# Editing an antibody against a DUF488 domain-containing protein

The antibody Fv studied here covers a surface of loops and helices on a DUF488 domain-containing protein, where charged side chains lie among tryptophans and leucines.

Target: MFKIKRVYDTPSKDDGFRVLVDRIWPRGLSKETARIDLWLREIAPSAGLRKWFGHDPAKWPTFKTRYEKELDSKSALIEELLTLEKNYGIVTLVYGARDTEHNNAVVLKEYLETRKKGRSLNNCSSH

Starting design: VH: QVQLVQSGAEVKKPGASVKVSCKASGYTFTSYSMSWVRQAPGQGLEWMGVIWTDGDTDYAQKLQGRVTMTTDTSTSTAYMELRSLRSDDTAVYYCARLYISTMDVWGQGTTVTVSS VL: DIQMTQSPSSLSASVGDRVTITCRASEDIIKMLSWYQQKPGKAPKLLIYAASRLHTGVPSRFSGSGSGTDFTLTISSLQPEDFATYYCQQSFNGYTFGQGTKLEIK

Co-folded model of the target and the binder:
């Protein structure tokens, strides 16, 4: 199961394996209280895409499409996240952005669920 | 098979520059960032910098202003140029593919000797 | 800079021994730590990433643990091919290596 959670919200045992998916460490985040298990900065949007987006909701449909295209070239990192989910049961993608609906973790979670569903269909293709 | 093959050994004088090449094969070059690490004789490993897949770079603070990392995607080759060489730049220079903030594939190393 | 201090600097052991190498970071790096093996004249090889995750193809006798500032690499039963120098590396801020631990045959 993949979940998303703002990194400043209180960690829970229900979060499972916690992966920070931002390129830059969030400001004012305490390492001791954040309970980050892996900082996977390579999965984050490119610097150019992040700067272009600037958290502008009007740019969201284009940001989503462009970030999904970047993720298409990161299949090894996607497979690592799928493996973590298989091993730990729950992987929570944590992010720093204030906008809980228009951020990189939302896109990444949707991308992972689509790949997981496609992976499951291939494994169950027979009998 | 994933491979990083580096250019040959170089002997340089102080004040010169060196440019080491690193040719990648066996994987999609543009999907992974490249890091550079050096090792002085009898010493440990020293990180020099990284060139990200989008062409952005981060350099070790002590090398800022002297190092330039580039790529040529048409030849799947990464380059590291170190300028204003000093005798303490004598080292083996490695390229390494960056994956999950670690260096999972390394080149064979390039010996650079800086002597007067 | 985040400084990484390995202990011991060198270690003698026999085939079949259990070996433990430690690495201490000068500040909290969460689990952003990897371990590498290097043999003379060769490039390093990745063993462990994210403190405890085995890299593909690495024998299960290698294991890693730790979080925050204190980390351990364990080899449960030494093999002849395990005699090498081992490095830890943090990747939280920059990519600082420890000074290395040389593992020698006794």

All structures and binding outcomes here are computed, not measured. H: and L: mark the binder's heavy and light chains, each numbered sequentially; target residues have no prefix. The incumbent is the best design so far.

## Round 1

What are H:Y99F, L:I30L and L:M32N likely to do to binding?

Result: Likely diminish it, so the starting design stays. H:F99 still packs against A76 and L77 but lacks the hydroxyl that bonds to A76's backbone. L:L30 keeps the same partners, and L:N32 adds a hydrogen bond to W39's backbone. Nearby, L:K31 loses its D37 salt bridge, which may contribute.

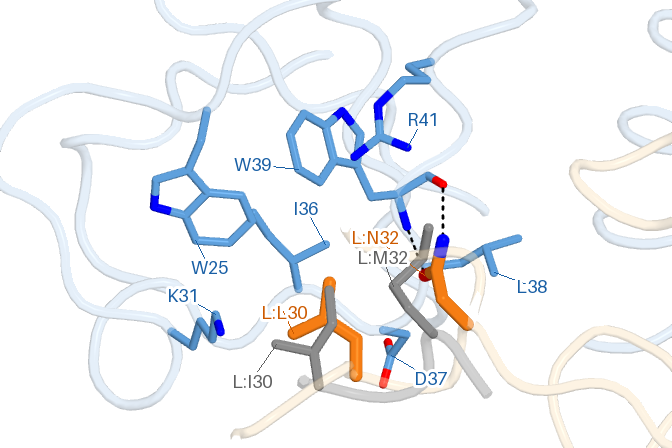
L:I30L and L:M32N near W25, I36 and W39, with old side chains gray, new ones orange and target residues blue. Each close-up shows one of several predicted models, with close polar atoms joined by dashes; a bond that most other predictions lack is treated as absent in the text.

## Round 2

With H:D56E, H:D58E and H:I100V, is the binder stronger or weaker than the incumbent?

Result: Stronger, by prediction, and all three edits carry forward. H:E56 trades a salt bridge with R23 for one with K51, while H:E58 gains one with R41. H:V100 preserves isoleucine's contacts. Glutamate's extra reach plausibly outweighs three lost light-chain hydrogen bonds to R41.

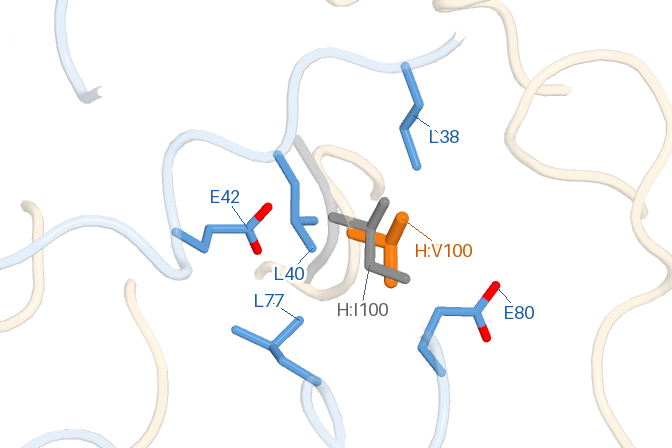
H:I100V beside L38, L40 and E80.

## Round 3

What do H:D54Q and L:R53N do to the strength of the complex?

Result: They weaken it greatly in the model and are dropped. The neutral amides give up salt bridges to R23 and E80 respectively, and H:E56 loses K51. A new hydrogen bond from L:N53 to N87 seems poor compensation.

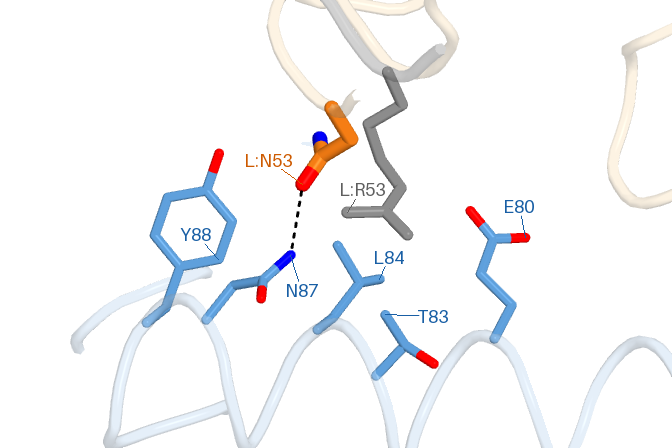
L:R53N near E80, L84 and N87.

## Round 4

How are H:Y99F and L:G94T likely to affect binding?

Result: They likely enhance it, and both are kept. H:F99 retains its packing against A76 and L77 while shedding the incumbent's hydrogen bond to E80. Neither residue at L:94 makes a lasting target contact. The contacts leave this gain unexplained.

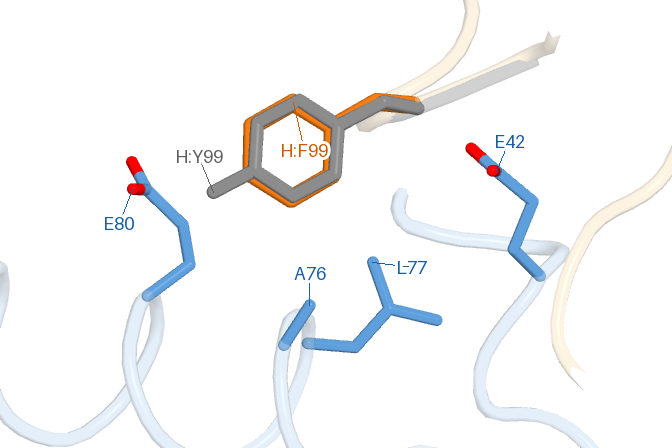
H:Y99F beside A76, L77 and E80.

## Round 5

Do H:S101G, L:I30L and L:M32N make a stronger binder or a weaker one?

Result: Neither; predicted binding is about equal, and the incumbent stays. H:G101 holds E42 through its backbone alone, lacking serine's hydroxyl. L:L30 adds packing against W25 and W39, while L:N32 bonds to W39's backbone but leaves L38. Gains and losses may cancel.

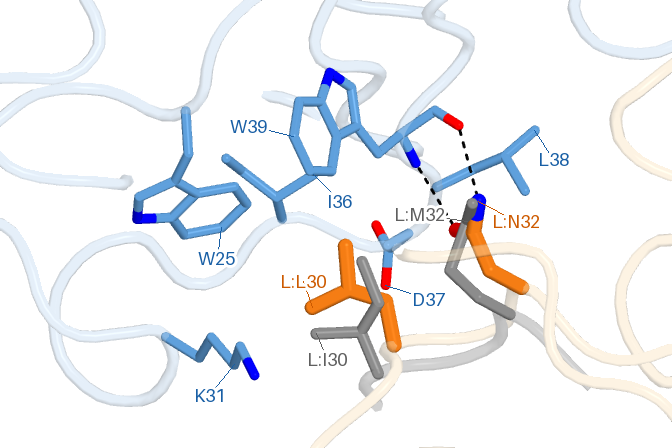
L:I30L and L:M32N near W25, L38 and W39.

## Round 6

What happens to the complex's strength with H:V100I, L:M32Q and L:N93K?

Result: It is predicted to fall, so none is kept. L:Q32 gains a hydrogen bond to W39's backbone, but both it and L:I30 lose L38. H:I100 matches valine's contacts, and L:K93 finds no stable partner. Reduced hydrophobic packing could be the cost.

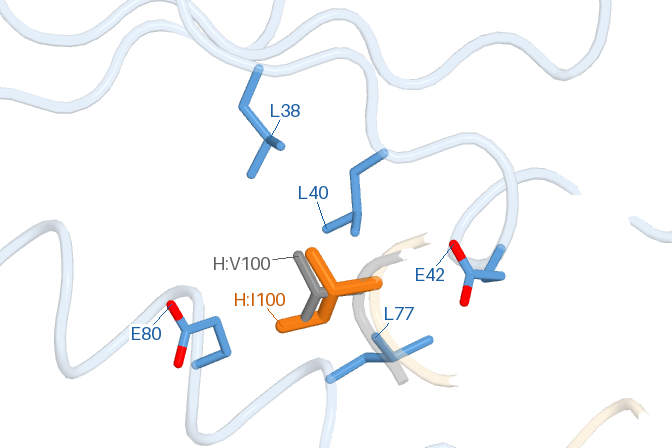
H:V100I beside L38, L40 and E42.

## Round 7

What is the likely effect of H:D54N, L:E27L and L:F92L on binding?

Result: Likely a large loss, and the incumbent stands. The variant cannot be placed reliably on the target, so its contacts are unknown. The edits remove the acids paired with R23 and K31, plus the aromatic ring against W25 and W39; any of these could matter.

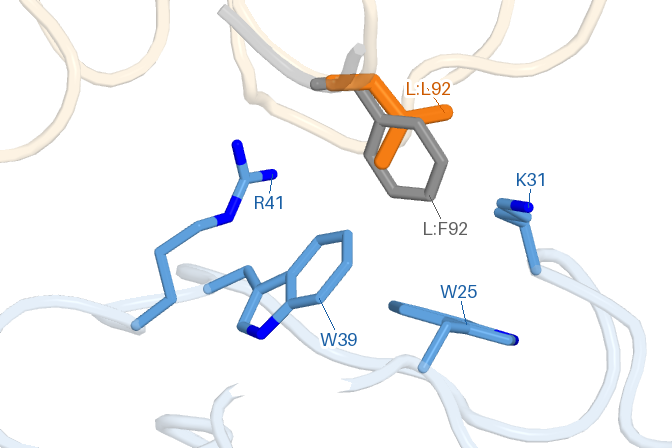
L:F92L with W25, K31 and W39.

## Round 8

Which better describes the H:S31T, H:E58T and H:V100I variant: stronger than the incumbent, or weaker?

Result: Far weaker, as modelled, and it is discarded. H:T31 touches S73 without serine's hydrogen bond, H:T58 forfeits the R41 salt bridge, and H:I100 reaches L77 but loses its backbone bond to E42. Added packing apparently cannot replace these polar links.

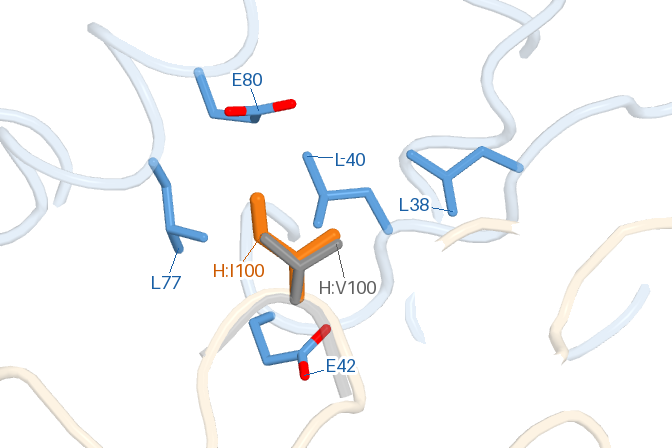
H:V100I near E42 and L77.

## Round 9

What do H:S101N, L:R53T and L:F92V do to the complex's strength?

Result: They are expected to weaken it and are set aside. H:N101 exchanges its bonds with E42 for one to W39's backbone. L:T53 loses E80 and L84, and the smaller L:V92 no longer reaches W25. The L:E27 salt bridge to K31 also disappears, so the cost may be widely shared.

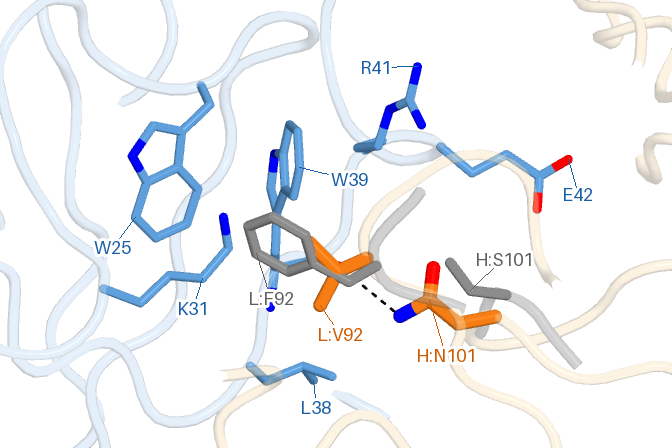
L:F92V and H:S101N near W25, W39 and E42.

## Round 10

What are L:I29V, L:L33F and L:S52D likely to do to binding?

Result: Likely enhance it, making this the new incumbent. L:29 and L:33 have no persistent target contact before or after, and L:D52 only grazes Y88. A change in loop shape is conceivable, but the contacts do not explain the improvement.

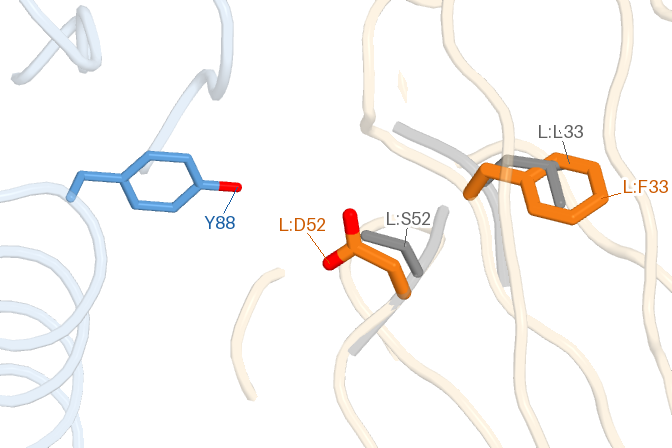
L:S52D and L:L33F with target Y88.

## Round 11

Is the binder stronger or weaker with H:E56D, H:V100I and L:F33L?

Result: Weaker, by prediction, so these reversions are dropped. The shorter H:D56 pairs only with R23, whereas the incumbent's glutamate spans R23 and K51 and rests against A47. That lost reach is a plausible cause. H:I100 also swaps L38 for L77 and E80, while L:L33 stays off the target.

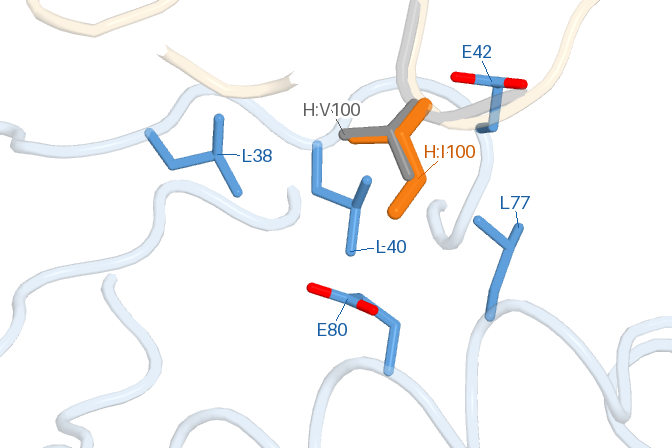
H:V100I among L38, L77 and E80.

## Round 12

How do L:Y49R, L:F92Y and L:Y95L alter the strength of the complex?

Result: Computed strength drops sharply, and the incumbent remains. L:R49 replaces tyrosine's packing and hydrogen bond at E80 with a salt bridge. L:Y92 keeps its packing and adds a backbone bond to R41, while L:L95 loses a glancing R41 contact. The two removed rings may help shape the site, though the contacts hardly explain so large a drop.

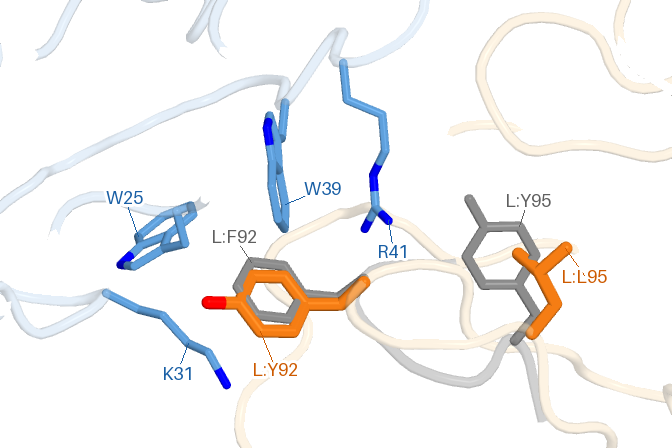
L:F92Y and L:Y95L near W39 and R41.

## Round 13

How is binding likely to respond to H:Y32N, H:L98D and L:Y49K?

Result: It likely diminishes greatly, so none carries forward. H:N32 loses A76, and H:D98 puts a negative charge beside E42, where leucine packs in the incumbent. H:S101 also loses its backbone bond to E42. Repulsion probably contributes, despite a salt bridge from L:K49 to E80.

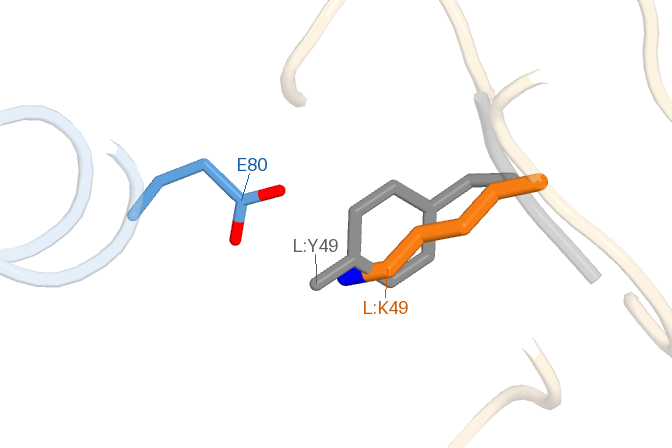
L:Y49K beside E80.

## Round 14

Do H:D54S, L:K31R and L:R53H give a stronger or weaker binder than the incumbent?

Result: A weaker one in the model, and the incumbent holds. H:S54 merely brushes R23, L:H53 rests against L84 instead of pairing with E80, and H:E56 loses K51. L:R31 adds a hydrogen bond to Y88, seemingly too little to offset the missing salt bridges.

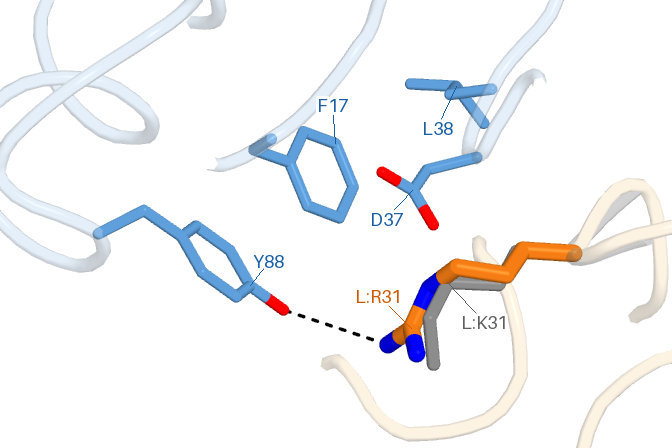
L:K31R near F17, D37 and Y88.

## Which design comes out best?

The round 10 design does, with far better predicted binding than the start. It carries H:D56E, H:D58E, H:Y99F, H:I100V, L:I29V, L:L33F, L:S52D and L:G94T.

Final design: VH: QVQLVQSGAEVKKPGASVKVSCKASGYTFTSYSMSWVRQAPGQGLEWMGVIWTDGETEYAQKLQGRVTMTTDTSTSTAYMELRSLRSDDTAVYYCARLFVSTMDVWGQGTTVTVSS VL: DIQMTQSPSSLSASVGDRVTITCRASEDVIKMFSWYQQKPGKAPKLLIYAADRLHTGVPSRFSGSGSGTDFTLTISSLQPEDFATYYCQQSFNTYTFGQGTKLEIK

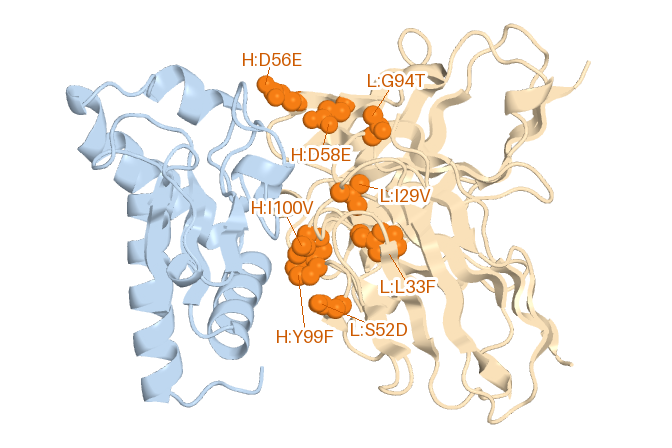
The final complex, with the target pale blue, the binder pale orange and side chains that differ from the start as orange spheres.

## What does this target want from a binder?

Every round combines edits, so single-position preferences are inferences. The predictions favor acids facing the target's basic residues: H:D54 at R23, the longer H:E56 and H:E58 reaching K51 and R41, and L:E27 at K31. Target E80 appears best served by L:R53 together with L:Y49.

They also favor nonpolar packing: compact H:V100 against L38 and L40, H:F99 against A76 and L77, L:M32 against L38 and W39, and aromatic L:F92 against W25 and W39. Hydrogen bonds from the H:100 and H:101 backbones hold E42.

The predictions argue against neutralizing H:54 or L:53, placing an acid at H:98, making L:49 basic, or removing the ring at L:92. Every variant with such an edit fares worse, even when it gains a contact elsewhere.